The target was a plasmid stabilization protein from Pseudomonadota, possibly a single domain of it. The binder, a nanobody, was modelled against a largely helical face where hydrophobic side chains lay beside arginines.

Target sequence: MIYAPAAIRDLECLREYLRSRSPDAARRAAQAVVQATQALGNRPQVGRIIESLPVSFREWPIEFGDSGYVARYRIDNETIVILAIRHQREAGY

Starting nanobody: QVQLVETGGGLVQPGGSLRLSCTASGFPLFLSDSTWYRQAPGKQRELVAVIGAFDDKTNYTDSVRGRFTISRDNTKNMVYLQMNSLKPEDTAVYYCNVGGNKSWGQGTQVTVSS

The predicted pose of the binder on its target:
Amino acid sequence: MIYAPAAIRDLECLREYLRSRSPDAARRAAQAVVQATQALGNRPQVGRIIESLPVSFREWPIEFGDSGYVARYRIDNETIVILAIRHQREAGY
Amino acid sequence: QVQLVETGGGLVQPGGSLRLSCTASGFPLFLSDSTWYRQAPGKQRELVAVIGAFDDKTNYTDSVRGRFTISRDNTKNMVYLQMNSLKPEDTAVYYCNVGGNKSWGQGTQVTVSS
Repeated sequence: MIYAPAAIRDLECLREYLRSRSPDAARRAAQAVVQATQALGNRPQVGRIIESLPVSFREWPIEFGDSGYVARYRIDNETIVILAIRHQREAGY
Repeated sequence: QVQLVETGGGLVQPGGSLRLSCTASGFPLFLSDSTWYRQAPGKQRELVAVIGAFDDKTNYTDSVRGRFTISRDNTKNMVYLQMNSLKPEDTAVYYCNVGGNKSWGQGTQVTVSS
């Protein structure tokens, strides 16, 4: 599993936002991201297909807080590439 | 499973210093708790220092408190262990790992000898 630069930036932004407000929320968010991406490692095709993109591009929920986040990813042969980490309310694809 | 690479070990005199480095390709280390361990010959692997995911909180085993410092550089995706005032009993192979990861790197040998 590989994190693309945009996904790393998204995670860093999330980290900075949370650690300044609630260290406990920051720890829970990190755990939620790891748990969700581990589920993808076990079953890469469980994510929802994104209508405007090829079928190898999918999204998978990351549950923490009220609204939750979405991991956008691509299946590249046997490798998962995490492309973005977005809040569900943000402008999407 | 995440593949870890440890570097920076070597031979040093008592009272000396070393800085160990840990990295992982394609995995942002700030996403999980990062832990340094060590294993001396004939002994079990023991925890040395921890730096928390996202929150950056640190903890140390008693035998290294005040001498070792764990840190993380998220820009370089590196975790460090600064080891000062080294003693012969610090001689071990040092490993880093992240929470939930079952794969171990090769480690880096630290030898403190006069």

Numbering ran sequentially along each chain, not by an antibody scheme. Edited positions always belong to the binder, and the residues they touch belong to the target. All structures and binding outcomes came from computation, with nothing measured.

Trial 1 made three edits in CDR2: F to Y at position 54, D to T at 55 and D to Y at 56. F54 had rested on the target's L14, R15, A26, A29 and A30, while D55 formed a salt bridge with R27, and D56 with R15 and R19. The edits made predicted binding much weaker, and no reliable pose emerged. Losing both acids beside the arginines, or adding a hydroxyl to a packed ring, may have been responsible.

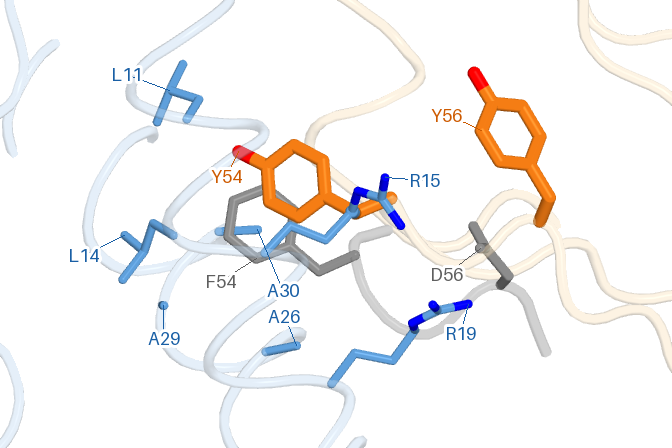
F to Y at 54 and D to Y at 56 near the target's R15, R19 and A26, with old side chains gray, new ones orange and target residues blue. In every panel, a dashed line is a polar contact in that particular model; some don't hold up in repeat predictions, and the text doesn't count them.

Trial 2 changed F to W at position 27 and L to F at 31, both in CDR1, and D to N at 56. F27 had grazed Y3, L31 had touched Y3, V33 and V34, and D56 had paired with two arginines. By the model's reckoning, the variant bound about as well as the starting design, which was retained. In a shifted pose, W27 took over L31's contacts, F31 reached L11, L14, R15, A30 and V33, and N56 had no stable partner. Added packing may have offset the lost salt bridges.

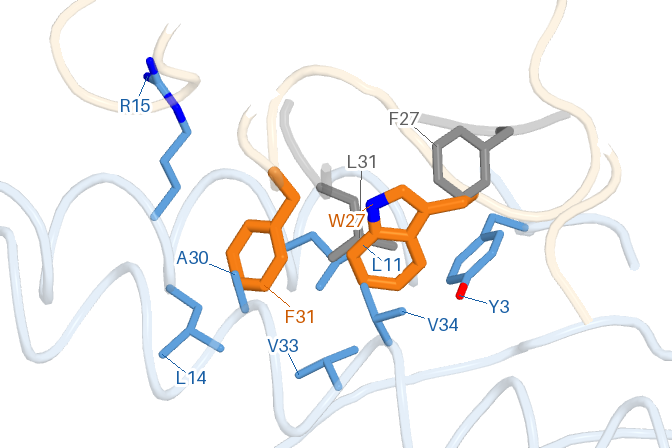
L to F at 31 and F to W at 27, with the target's Y3, L11, L14 and V33.

Trial 3 changed P to T at position 28, F to H at 54 and D to E at 56. P28 had lain against Y3, F54 against L14 and nearby alanines, and D56 beside R15 and R19. With these edits, predicted affinity fell sharply, and the model could not settle on a pose. The acid was conserved, so the more polar side chains at 28 and 54 were plausible causes.

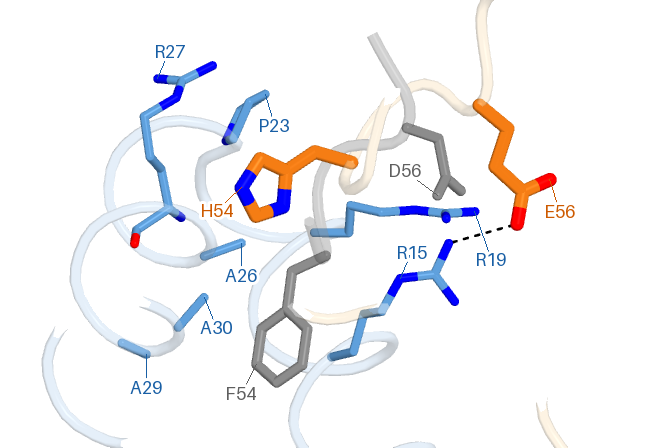
F to H at 54 and D to E at 56, beside the target's R15, R19 and A26.

Trial 4 changed P to F at position 28 and F to V at 30. P28 had touched Y3, and F30 had covered L11, E12 and R15. Carrying this pair, the binder formed a weaker predicted interaction than the starting design. The pose was too uncertain for contacts to explain why.

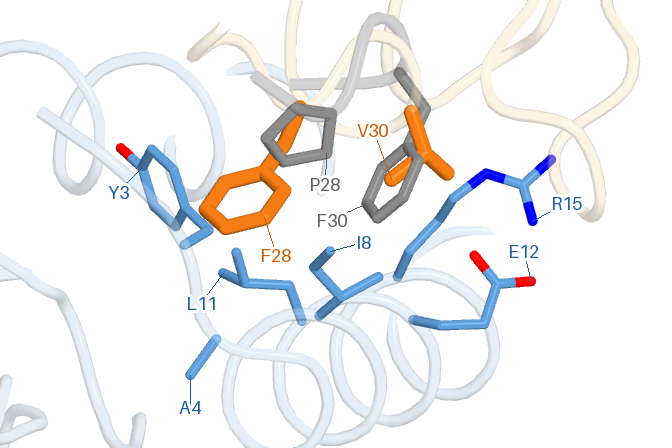
P to F at 28 and F to V at 30, overlaid on the earlier pose near the target's Y3, L11 and R15.

Trial 5 changed L to I at position 31, D to W at 55 and K to V at 57. L31 had contacted Y3, V33 and V34, D55 had touched P23 and paired with R27, and K57 had sat near that same positive charge. The edits weakened predicted binding and left no dependable pose. Any relief of charge repulsion was perhaps outweighed by the lost salt bridge or the altered shapes.

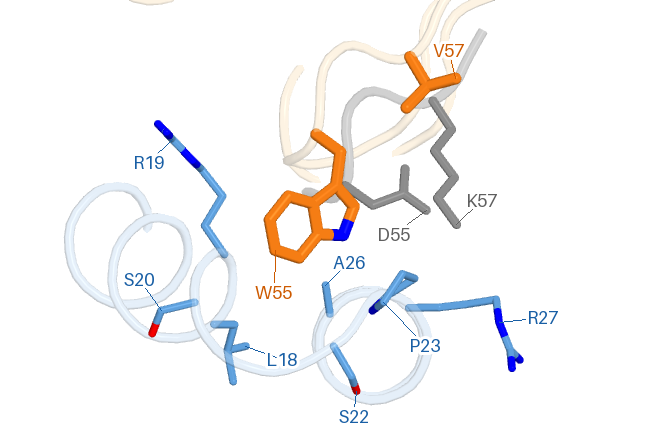
D to W at 55 and K to V at 57, near the target's P23 and R27.

Trial 6 changed F to L at position 30, S to L at 32 and, in CDR3, G to N at 100. Only F30 had made steady contacts, with L11, E12 and R15. The model rated this variant a stronger binder than the start, and it became the working design. The pose shifted: L30 kept those partners and added a backbone hydrogen bond with R15, L32 reached V34, and N100 made no lasting contact. The binder's P28 also gained L11, while L31 moved onto R15 and A30. A better fit of CDR1 on the hydrophobic face probably helped, though no edit was isolated.

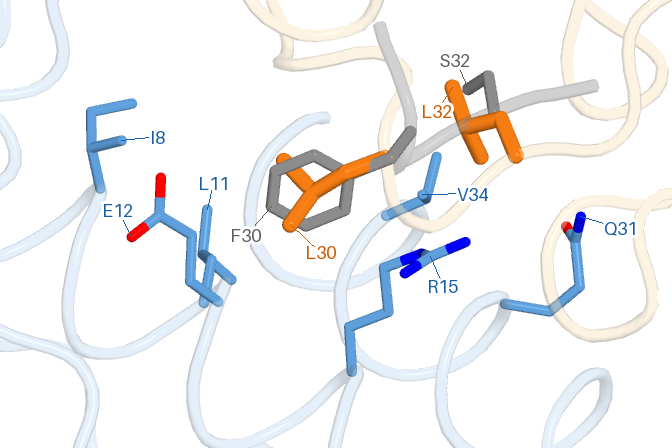
F to L at 30 and S to L at 32, with the target's L11, R15 and V34.

Trial 7 changed F to Y at position 27, L to K at 31 and D to L at 33. F27 had by then settled on Y3, V33 and V34, L31 lay on R15 and A30, and D33 formed a salt bridge with R27. Computed affinity dropped far below that of the working design, with no trustworthy pose. A lysine beside the target's R15 and the loss of an acid both seemed ill suited to this positive surface.

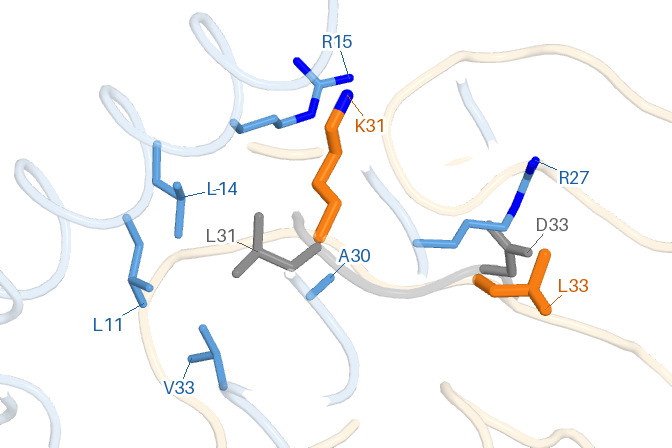
L to K at 31 and D to L at 33, overlaid on the earlier pose near the target's R15, R27 and A30.

Trial 8 changed F to L at position 27 and L to V at 30. F27 had covered Y3, V33 and V34, and L30 had touched L11, E12 and R15. Carrying both edits, the binder formed a stronger modelled interaction, and this became the working design. L27 only brushed Y3 and V30 kept just L11, but the binder's P28 gained V33 and V34, and its G26 made a backbone-to-backbone hydrogen bond with M1. Smaller side chains may have let the loop sit closer.

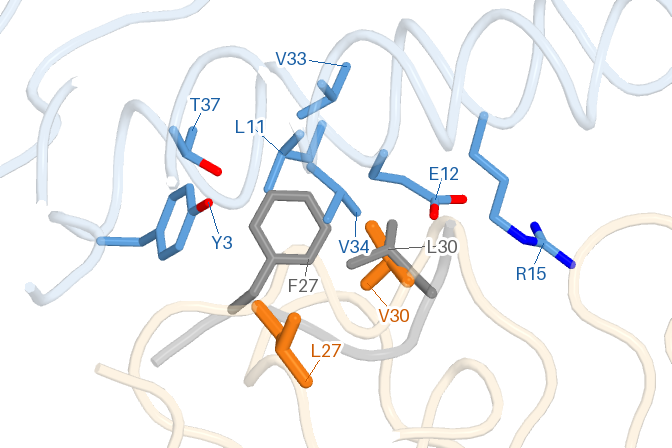
L to V at 30 and F to L at 27, with the target's Y3, L11, V33 and V34.

Trial 9 changed P to M at position 28, L to P at 31 and F to K at 54. P28 had rested on L11, V33 and V34, L31 on L11, L14, R15, A30 and V33, and F54 on R15, L18, R19 and A26. The edits made predicted binding far weaker, and the placement became uncertain. Proline may have distorted CDR1, while lysine would have brought positive charge close to two target arginines.

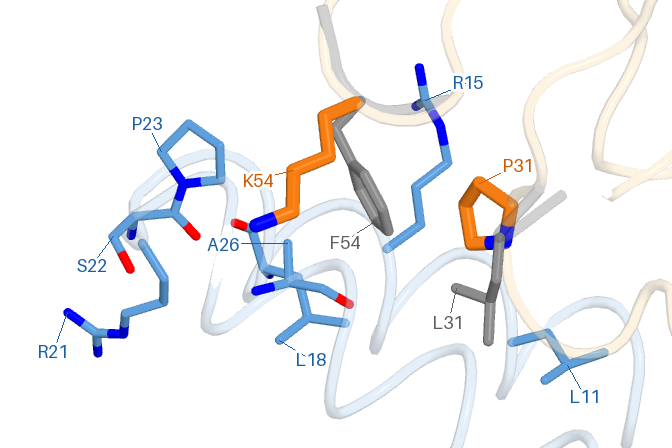
F to K at 54 and L to P at 31, overlaid on the earlier pose near the target's L11, R15 and L18.

Trial 10 changed G to Q at position 26, L to H at 27 and A to I at 53. G26 and A53 had made backbone hydrogen bonds with M1 and R15 respectively, and L27 had grazed Y3. The model judged the variant a weaker binder than the working design. Q26 bonded to the backbone of M1, H27 bonded to Q38 and I53 leaned on R27. However, the binder's P28 lost V33, L31 lost L14 and F54 lost L18, suggesting that new contacts at the rim did not repay lost central packing.

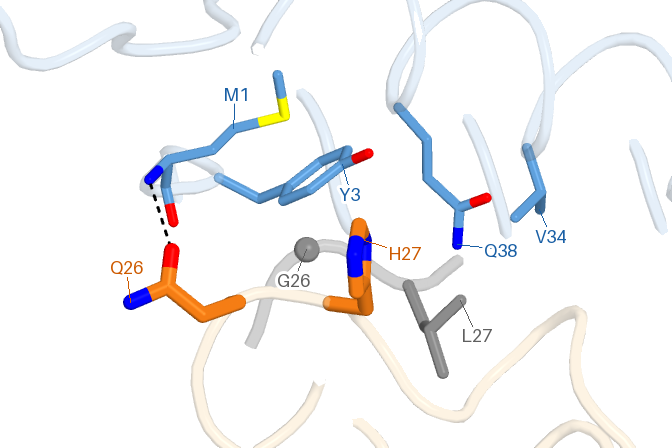
G to Q at 26 and L to H at 27, with the target's M1, Y3 and Q38.

Trial 11 changed V to Q at position 30 and F to E at 54. V30 had touched L11, and F54 had lain among R15, L18, R19 and A26. With this pair, expected affinity fell steeply, and no clear pose was found. Glutamate might seem a match for the arginines, but their hydrocarbon stems and L18 probably favored a nonpolar partner, as L11 may have too.

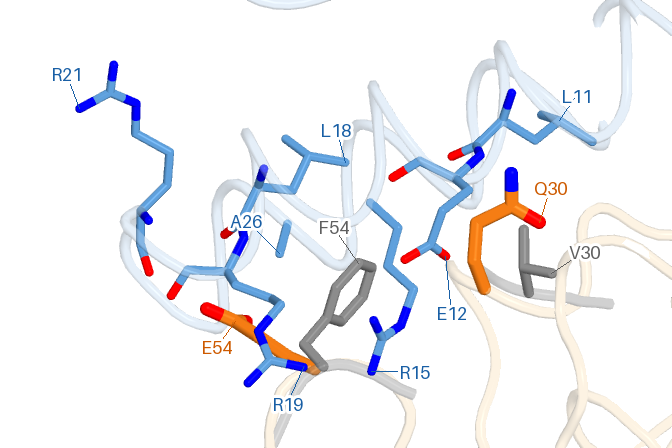
F to E at 54 and V to Q at 30, overlaid on the earlier pose near the target's L11, L18 and R19.

Trial 12 changed L to Q at position 27, D to Y at 33 and F to R at 54. L27 had only skimmed Y3, D33 no longer had a steady partner, and F54 occupied its patch around L18. So edited, the binder formed a much weaker predicted interaction, without a credible pose. The likeliest cause was trading a well-packed ring for a positive charge beside the target's R15 and R19.

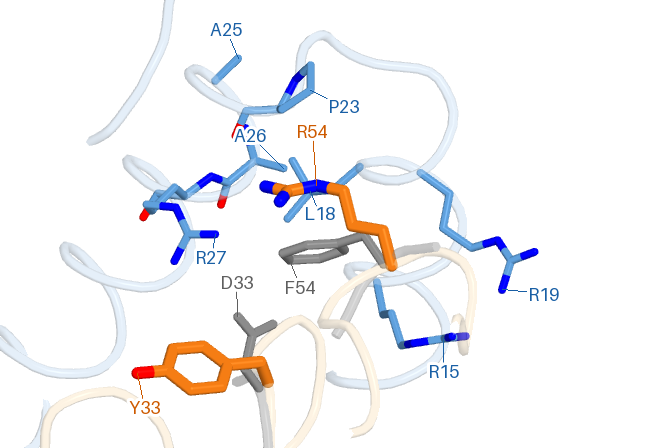
F to R at 54 and D to Y at 33, overlaid on the earlier pose near the target's R15, R19 and R27.

Trial 13 changed L to M at position 32 and F to L at 54. L32 had touched V34, and F54 had contacted R15, L18, R19 and A26. The edits greatly weakened computed binding. M32 stayed on V34, although the binder's P28 lost it. L54 made a backbone hydrogen bond with R19 but packed only against A26, which suggested that this site needed the breadth of the ring as well as hydrophobicity.

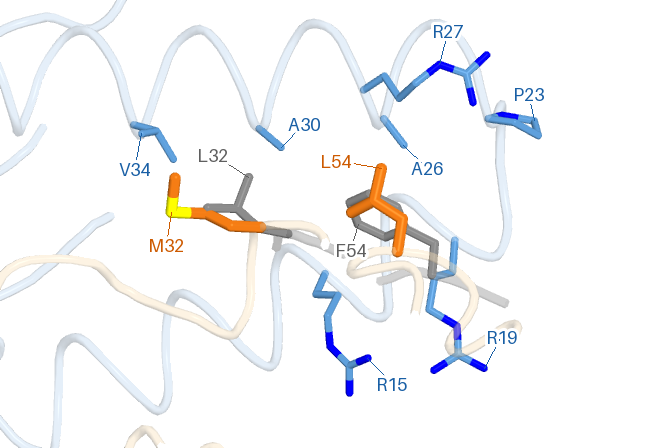
F to L at 54 and L to M at 32, with the target's R19, A26 and V34.

Trial 14 changed P to K at position 28, V to L at 30 and L to F at 32. P28 had sat on L11, V33 and V34, with V30 sharing L11 and L32 sharing V34. In the model's estimate, the variant bound far more weakly than the working design, and its pose was unresolved. Leucine at 30 had been tolerated earlier, so suspicion fell on the lysine in a hydrophobic patch or the added bulk at 32.

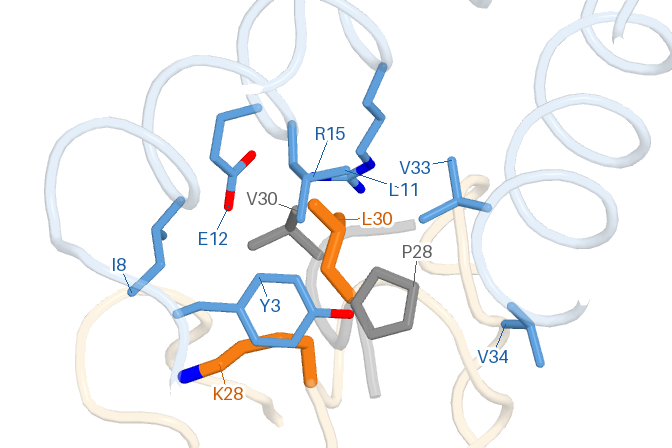
P to K at 28 and V to L at 30, near the target's L11, V33 and V34.

Trial 15 changed L to G at position 27, P to F at 28 and L to I at 29. L27 had brushed Y3, P28 had contacted L11, V33 and V34, and L29 had no steady partner. With these edits, predicted affinity rose, and the variant became the working design. F28 kept the proline's partners and added Y3, while G27 and I29 made little or no contact. The binder's V30 gained R15, though G26 lost its bond to M1 and L31 lost L11. The ring probably filled the patch more fully. F28 and V30 had fared worse together in trial 4, so their value seemed to depend on their neighbors, perhaps on the room left by glycine.

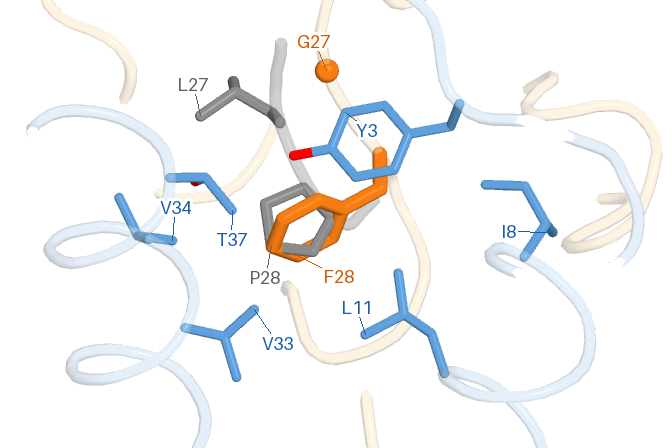
P to F at 28 and L to G at 27, with the target's Y3, L11, V33 and V34.

Trial 16 changed G to F at position 27, F to T at 28 and V to Y at 30. G27 had hardly reached Y3, F28 had spanned Y3, L11, V33 and V34, and V30 had touched L11 and R15. Carrying these edits, the binder formed a far weaker modelled interaction and could not be placed reliably. Rings on either side apparently could not stand in for the one at 28.

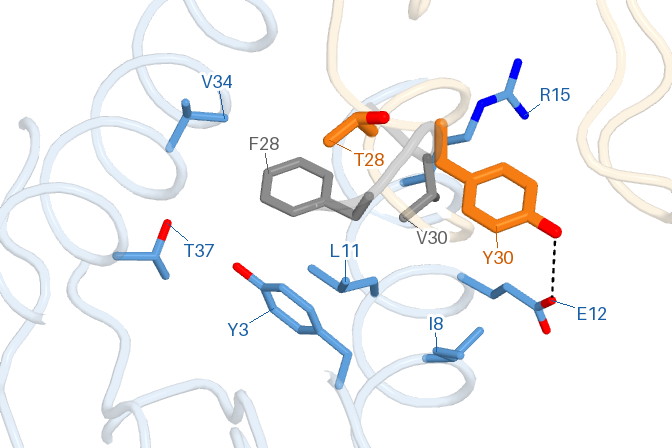
V to Y at 30 and F to T at 28, near the target's Y3, L11 and R15.

Trial 17 changed V to M at position 30, L to F at 32 and F to L at 54. V30 had lain on L11 and R15, L32 had grazed V34, and F54 had covered R15, L18, R19 and A26. The edits made predicted binding much weaker, with no firm pose. As in trial 13, losing the ring at 54 was a likely contributor.

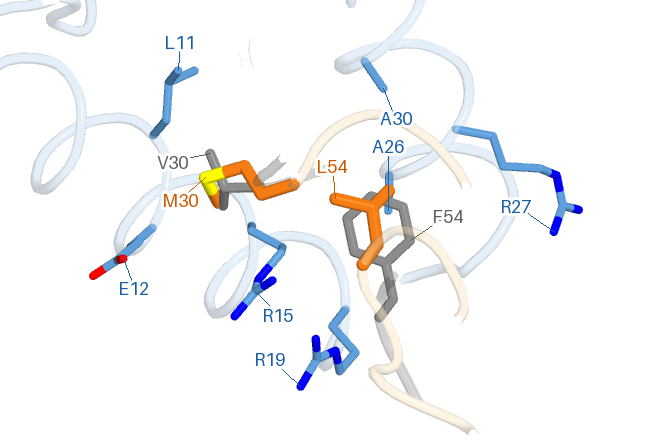
F to L at 54 and V to M at 30, near the target's L11, R15, R19 and A26.

The best design was that of trial 15, which differed from the start by G27, F28, I29, V30, L32 and N100. It was predicted to bind far better than the start, although its modelled interface was only moderately confident.

Final nanobody: QVQLVETGGGLVQPGGSLRLSCTASGGFIVLLDSTWYRQAPGKQRELVAVIGAFDDKTNYTDSVRGRFTISRDNTKNMVYLQMNSLKPEDTAVYYCNVGNNKSWGQGTQVTVSS

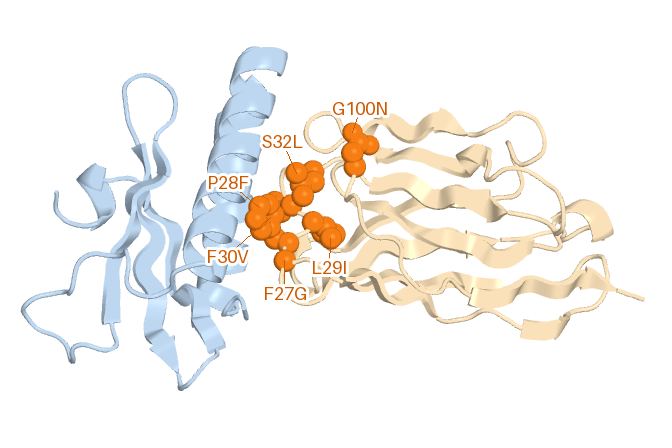
The final complex, with the target pale blue, the binder pale orange and side chains that differ from the start as orange spheres.

The predictions favored a hydrophobic CDR1 and an aromatic anchor in CDR2. In CDR1 that meant phenylalanine at binder position 28 over the target's Y3, L11, V33 and V34, with a small neighbor at 27, a compact valine at 30 against L11 and R15, and leucine or a similar nonpolar residue at 31 on L14, R15, A30 and V33. In CDR2 it meant phenylalanine at 54 against R15, L18, R19 and A26. Every variant that replaced this ring was predicted to be far worse, though each carried other edits too.

Around that core, the binder's D56 paired with R15 and R19, A53 made a backbone hydrogen bond with R15, and framework N74 bonded to E12, while framework R72 remained close to the like-charged R15. An acid at 56 suited the site, although one variant held level without it. The predictions argued against charged or polar side chains at 28, 31 and 54, against positive charge beside the target's arginines, and against gaining peripheral hydrogen bonds at the expense of central packing.